A tryptophan in a loop of the target, a thioredoxin family protein from Brachyspira, lay at the heart of the binding site, accompanied by hydrophobic, acidic and basic side chains. All structures and effects described here came from computational prediction, and none was measured.

Target sequence: MITFKTIDDNEMKYIIENKEVSSNVKNVSENVLAVFTQDWCGDWRGLKRELNANEQNSDVDLTVFICIYNESDLYEEFMSFKEKEWKNDLIPYLRYYKNGNFIKDTNHLPFQRIMNVFQQ

Starting minibinder sequence: MSEEERERRIKAAKEKLDELFDEYGFSEEERELIYRELFPEDNPEDLEVMVEAGKDEKDAKFMVHYMKRIIELHRKKQ

Computed backbone of the complex, before any changes:
């Protein structure tokens, strides 16, 4: 099963200040995917369709946090943080957490490739 | 949706995006790269969402910033 949650402005502020998602994100479940993107991005829209299609039948139980950062007043600050501190200037940007630990980051991947990350 | 309707929607959306590209001065080569990199599925809804985002001045500026970055990264690979 896939559960969807939102990263709000308070969490974005936490990320900028601490250079990492809070425990409320990375510790919410065994497997956590944090997605940082903009709402117009075709790769993200395609990934969202795949996640929705597999919501009830996914191989792993996964919580997906979605940050559509161009919808926030923090947009410019968060974009600068992502490019300078996380060294990533592409979207979608995916961060993977297992048992509260960061295990890797990627940009866009097909759904099955994302599942494979959590199954290792 | 029929293949004819899909093609008409894609064409209409690209024509509207070309107006945005004209405004910001993208070449034909740059536009082809943008379409290839950002719309690989050739899905009319995805193009239409981008058309709507381009109507807002703030969103348009941020989209254009990202497009210029994609073009820059492609040129560095050359």
């Amino acid at each position: 099963m896939i559960t969807f949650k939102t990263i709000d402005d308070n969490e974005m502020k936490y990320i900028i200040e601490n250079k990492e998602v809070s425990s409320n994100v990375k510790n919410v479940s065994e497997n956590v995917l944090a997605v940082f993107t903009q709402d117009w991005c075709g790769d993200w829209r395609g990934l969202k369709r795949e996640l929705n299609a597999n919501e009830q039948n996914s191989d792993v139980d996964l919580t997906v946090f979605i940050c559509i950062y161009n919808e926030s007043d923090l947009y410019e600050e968060f974009m600068s943080f992502k490019e300078k501190e996380w060294k990533n200037d592409l979207i979608p940007y995916l961060r993977y957490y297992k048992n509260g630990n960061f295990i890797k980051d990627t940009n866009h991947l097909p759904f099955q490739r994302i599942m494979n990350v959590f199954q290792q | 949706m029929s293949e004819e309707e899909r093609e008409r929607r894609i064409k209409a959306a690209k024509e509207k995006l070309d107006e945005l590209f004209d405004e910001y001065g993208f070449s034909e080569e740059e536009r082809e790269l943008i379409y290839r990199e950002l719309f690989p599925e050739d899905n009319p809804e995805d193009l239409e969402v981008m058309v709507e985002a381009g109507k807002d001045e703030k969103d348009a500026k941020f989209m254009v910033h990202y497009m210029k970055r994609i073009i820059e990264l492609h040129r560095k690979k050359q």

In the starting model, binder Met50, Met63 and Tyr66 surrounded target Trp40, while binder Glu41 paired with target Arg49 and binder Asp46 with Arg45 and Arg49. Each mutant was built on and compared with the reference, the best design up to that point.

The F62M substitution replaced a helix 4 phenylalanine that rested against target Tyr75, Glu76 and Met79. Predicted binding by the mutant resembled that of the reference, and it was not retained. Met62 contacted target Asn70 and Tyr75, suggesting that a flexible chain could stand in for the aromatic ring.

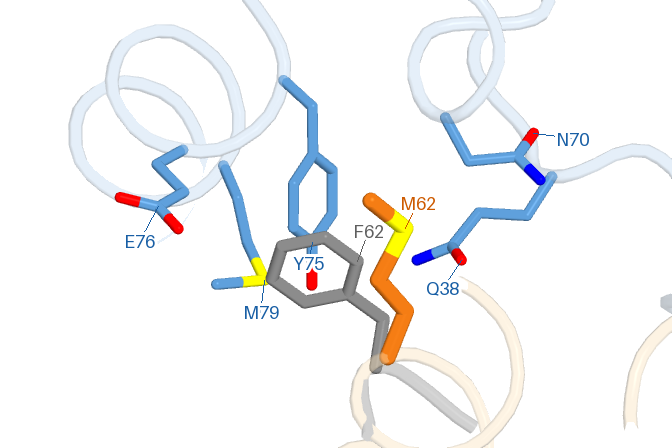
F62M is shown with the old side chain in gray, the new one in orange, and target residues including Asn70, Tyr75 and Met79 in blue. Here and below, any dashes link polar atoms that lie close in one sampled model; the text counts only contacts that most of the models share.

E45W, F62L and R69D were made together. Binder Glu45 had grazed target Arg45, Phe62 had covered the patch around target Tyr75, and Arg69 had formed a salt bridge with target Asp89. Introducing them greatly decreased predicted affinity, and the reference stood. The mutant could not be placed reliably on the target. Repulsion between the new Asp69 and target Asp89 was plausible, but no substitution could be singled out.

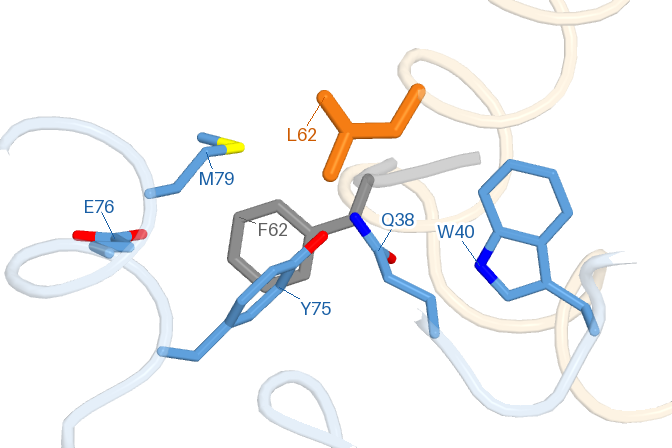
F62L is shown with target Trp40, Tyr75, Glu76 and Met79.

K68R altered a helix 4 lysine with no consistent target contact. With it installed, the design was predicted to be an equivalent binder, and the reference was kept. Arg68 also made no lasting contact, which probably explained why exchanging these positive side chains mattered little.

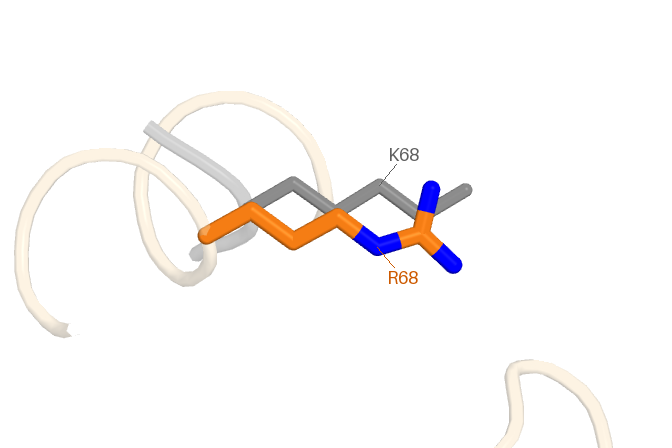
K68R is shown with no target residue near enough to be drawn.

The next mutant combined N43D, E45D and M63F. Binder Asn43 and Glu45 had brushed target Arg49 and Arg45, respectively, and Met63 had lain against Trp40. In short, the prediction was no change in binding, and none was carried forward. Both aspartates remained peripheral and Phe63 still met Trp40, although opposing effects could have cancelled.

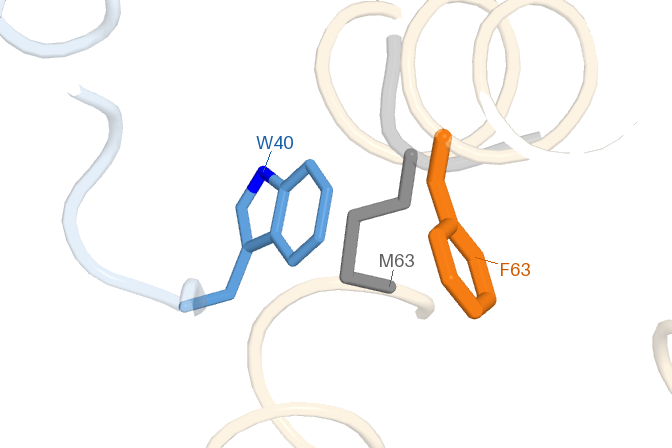
M63F is shown beside target Trp40.

F62R put a charged side chain in place of the ring touching target Tyr75, Glu76 and Met79. Modelled binding surpassed that of the reference, and this mutant took its place. Arg62 stayed against Tyr75 and hydrogen-bonded to the backbone of target Asn70. Methionine had reached the same residues without benefit, so the gain probably came from arginine's ability to donate hydrogen bonds.

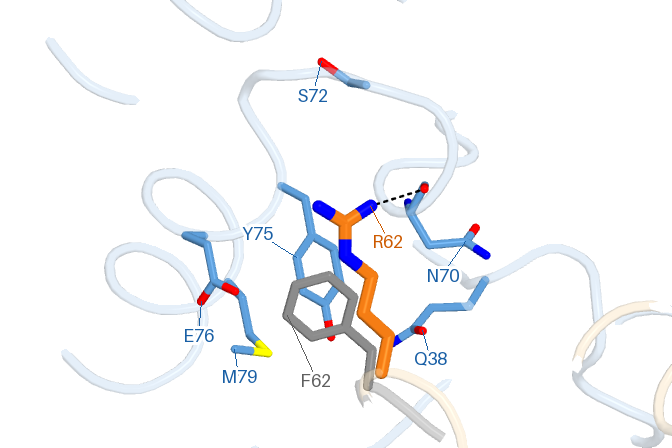
F62R is shown with target Asn70, Ser72, Tyr75, Glu76 and Met79.

Y66F removed the hydroxyl from a helix 4 tyrosine that nestled among target Trp40, Leu90 and Ile91 and hydrogen-bonded to the Ile91 backbone. Introducing it sharply decreased computed affinity, so tyrosine stayed. Phe66 kept the same neighbours but lost the hydrogen bond, implying that the hydroxyl was an important anchor in this hydrophobic setting.

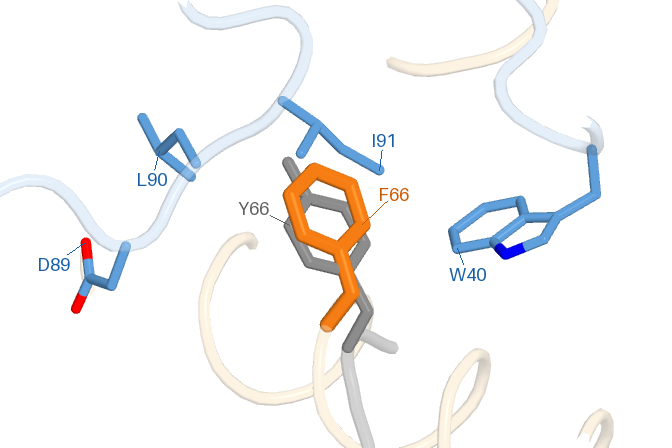
Y66F is shown with target Trp40, Asp89, Leu90 and Ile91.

H65F changed a helix 4 histidine lying against target Met79. With it installed, the design was expected to bind about as well as the reference, which was retained. Phe65 also met Met79, and either ring apparently served in this background.

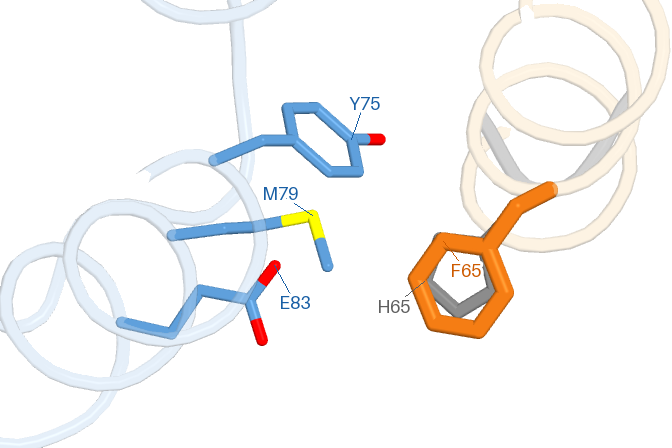
H65F is shown with target Tyr75, Met79 and Glu83.

E45S shortened and neutralized the helix 3 glutamate that lightly touched target Arg45. The prediction, in brief, was much worse binding, and the mutant was dropped. Ser45 skimmed target Arg45 and Arg49, and binder Phe39 gained contact with target Gly42. Losing negative charge near the arginines may have hurt, but the contacts did not explain so large an effect.

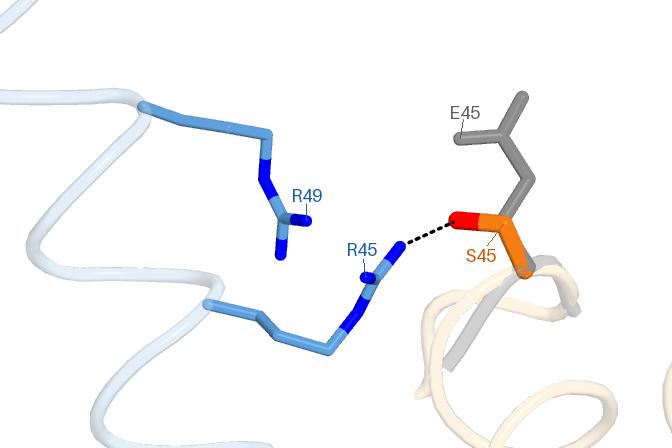
E45S is shown with target Arg45 and Arg49.

E45D, now made alone, shortened the same glutamate near target Arg45 while preserving its charge. Predicted binding trailed that of the reference, and Glu45 was kept. Asp45 still only grazed Arg45. The smaller penalty than with serine suggested that both charge and reach mattered, although no penalty had been evident when E45D accompanied N43D and M63F.

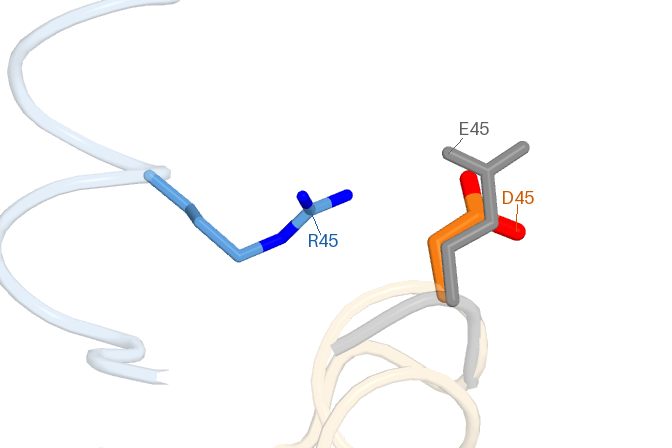
E45D is shown beside target Arg45.

A53K lengthened a helix 3 alanine that scarcely reached target Trp40. Introducing it greatly increased predicted affinity, and the mutant became the reference. Lys53 lay along Trp40 and formed salt bridges with target Asp39 and Glu71. Its hydrocarbon stem and charged tip seemed well matched to an aromatic ring bordered by acids. Binder Arg62 also gained hydrogen bonds to the backbone of target Ser72 and, through its own backbone, to Tyr75.

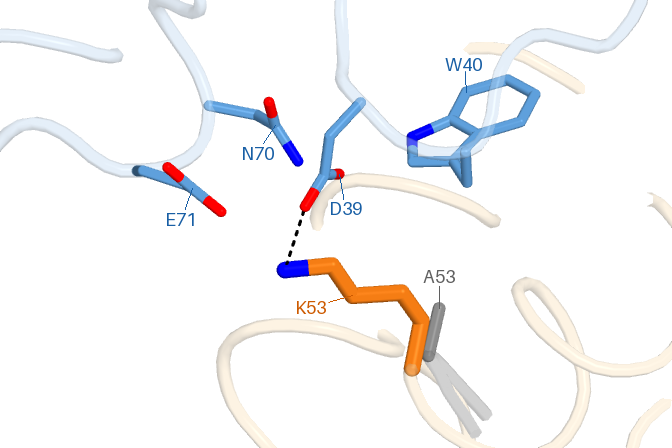
A53K is shown with target Asp39, Trp40, Asn70 and Glu71.

R69H, I71V and L73K were combined in helix 4. Arg69 had paired with target Asp89, Ile71 had lacked a stable contact, and Leu73 had brushed target Asp89 and Leu90. With these installed, the design was predicted to be a superior binder and became the reference. His69 hydrogen-bonded to the side chain and backbone of Asp89, while Lys73 formed a salt bridge with it and leaned on Leu90. Val71 remained uninvolved, and the bond from the Arg62 backbone to target Tyr75 disappeared. Fuller engagement of the Asp89 loop probably helped, though individual contributions were not separated.

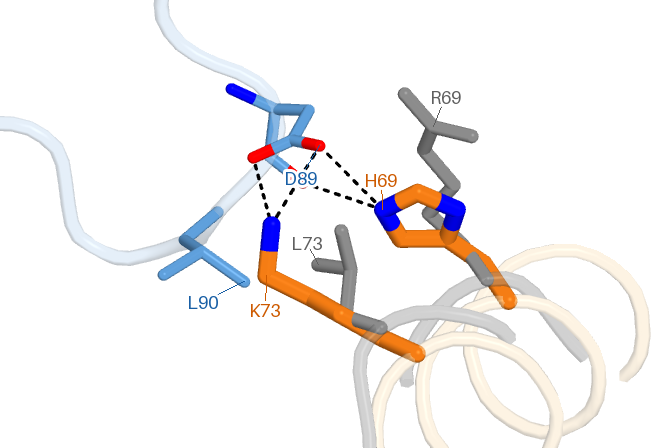
R69H and L73K are shown with target Asp89 and Leu90.

K53A, H69R and K73L restored the starting residues where Lys53 had engaged target Asp39, Trp40 and Glu71, and where His69 and Lys73 had held the Asp89 loop. In short, far weaker binding was predicted, and the reference stood. Ala53 hardly reached Trp40, Arg69 paired with Asp89, Leu73 touched Leu90, and Arg62 lost its bond to target Ser72. The loss agreed with the earlier gains and suggested that I71V, still present, could not sustain them.

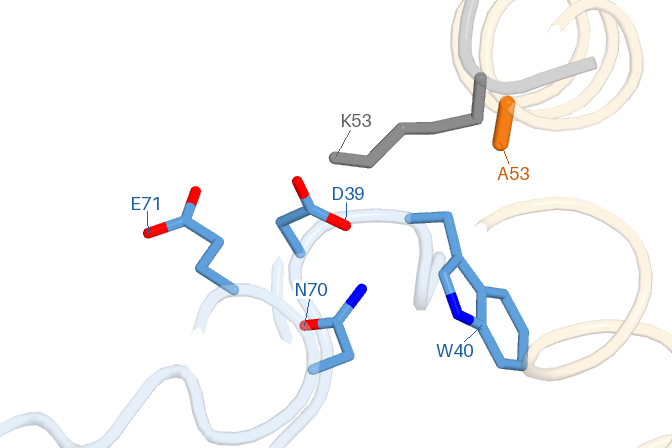
K53A is shown with target Asp39, Trp40, Asn70 and Glu71.

E41Q neutralized a binder loop glutamate that formed a salt bridge with target Arg49. Computed binding resembled that of the reference, and the substitution was not adopted. Gln41 hydrogen-bonded to Arg49, so a neutral polar partner appeared sufficient, perhaps because binder Asp46 already offered a countercharge.

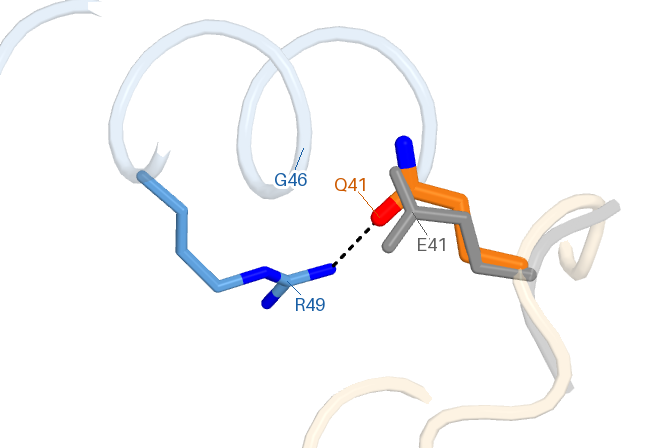
E41Q is shown with target Gly46 and Arg49.

H65F was tested again in the current reference, where His65 still contacted target Met79. Introducing it decreased predicted affinity, and histidine was kept. Phe65 maintained that contact, and the backbone of binder Arg62 regained its bond to target Tyr75. These contacts did not explain the decline, but the earlier neutral result suggested a dependence on the surrounding sequence.

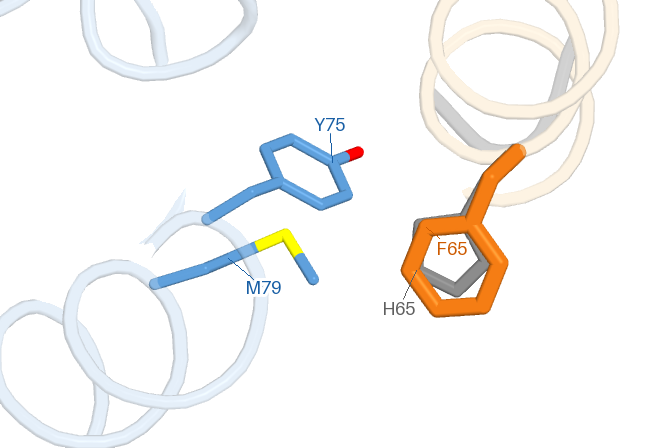
H65F is shown with target Tyr75 and Met79.

Y66Q replaced the tyrosine that contacted target Trp40, Leu90 and Ile91 and bonded to the Ile91 backbone. With it installed, the design was modelled as an inferior binder and was set aside. Gln66 touched Trp40 and Ile91 and hydrogen-bonded to target Gln38 and the Asp89 backbone, but lost Leu90 and the Ile91 bond. Elsewhere, binder Lys53 lost its bridge to target Glu71, and binder Arg62 and His69 lost their bonds to the Ser72 and Asp89 backbones. Binder Leu38 met target Cys41 and binder His65 bonded to target Glu83, while binder Glu37 approached the like-charged target Asp43. The new hydrogen bonds, which phenylalanine could not offer, may have partly offset the loss of tyrosine.

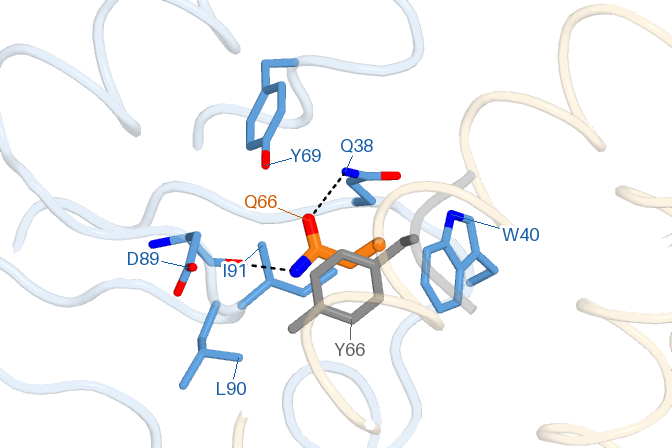
Y66Q is shown with target Gln38, Trp40, Asp89, Leu90 and Ile91.

K53M placed an uncharged chain of similar length where lysine had contacted target Trp40 and bridged Asp39 and Glu71. The prediction, briefly, was worse binding, and lysine remained. Met53 retained only the Trp40 contact, suggesting that the salt bridges supplied part of lysine's benefit.

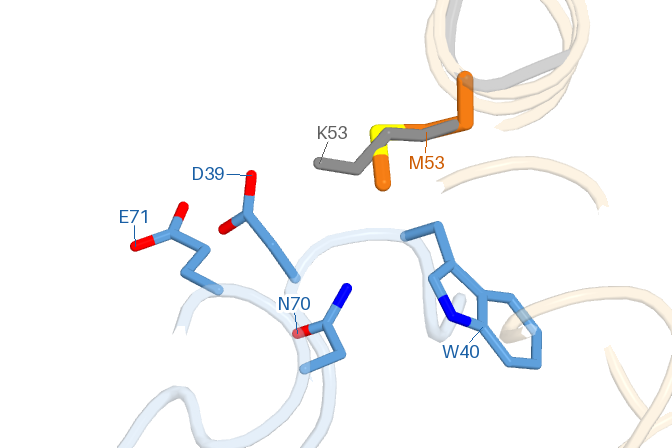
K53M is shown with target Asp39, Trp40, Asn70 and Glu71.

The best design overall carried A53K, F62R, R69H, I71V and L73K. It was predicted to bind far better than the starting design, and its interface was modelled with confidence.

Final sequence: MSEEERERRIKAAKEKLDELFDEYGFSEEERELIYRELFPEDNPEDLEVMVEKGKDEKDAKRMVHYMKHIVEKHRKKQ

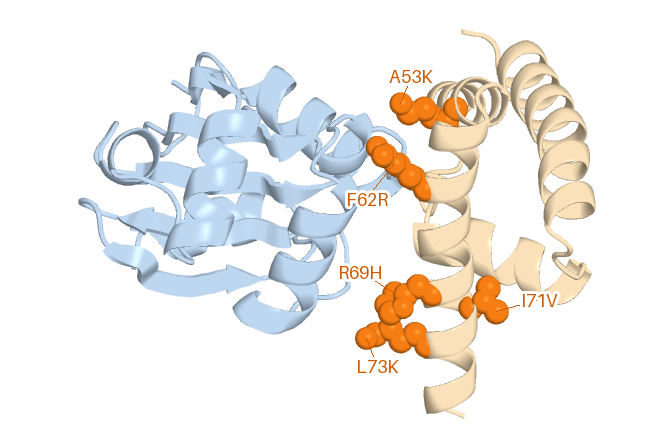
The final complex is shown with the target in pale blue, the binder in pale orange, and side chains that differ from the start as orange spheres.

Taken together, the predictions favored a binder that enclosed target Trp40 with Leu38, Val49, Lys53, Met63 and Tyr66, and that combined packing with polar bonds. Position 66 was best served by tyrosine, whose hydroxyl reached the target Ile91 backbone, and position 53 by a long, positive side chain bridging target Asp39 and Glu71. Position 62 benefited from a long hydrogen-bond donor that lay against target Tyr75 and reached the Asn70 and Ser72 backbone. His69 and Lys73, tested only jointly, suited the target's Asp89 loop. Facing target Arg45 and Arg49, the favored design kept acidic Glu45 and Asp46, whereas position 41 tolerated a neutral amide. The predictions argued against replacing Tyr66 with phenylalanine or glutamine, removing the charge at position 53, shortening Glu45 or, in the final background, exchanging His65 for phenylalanine.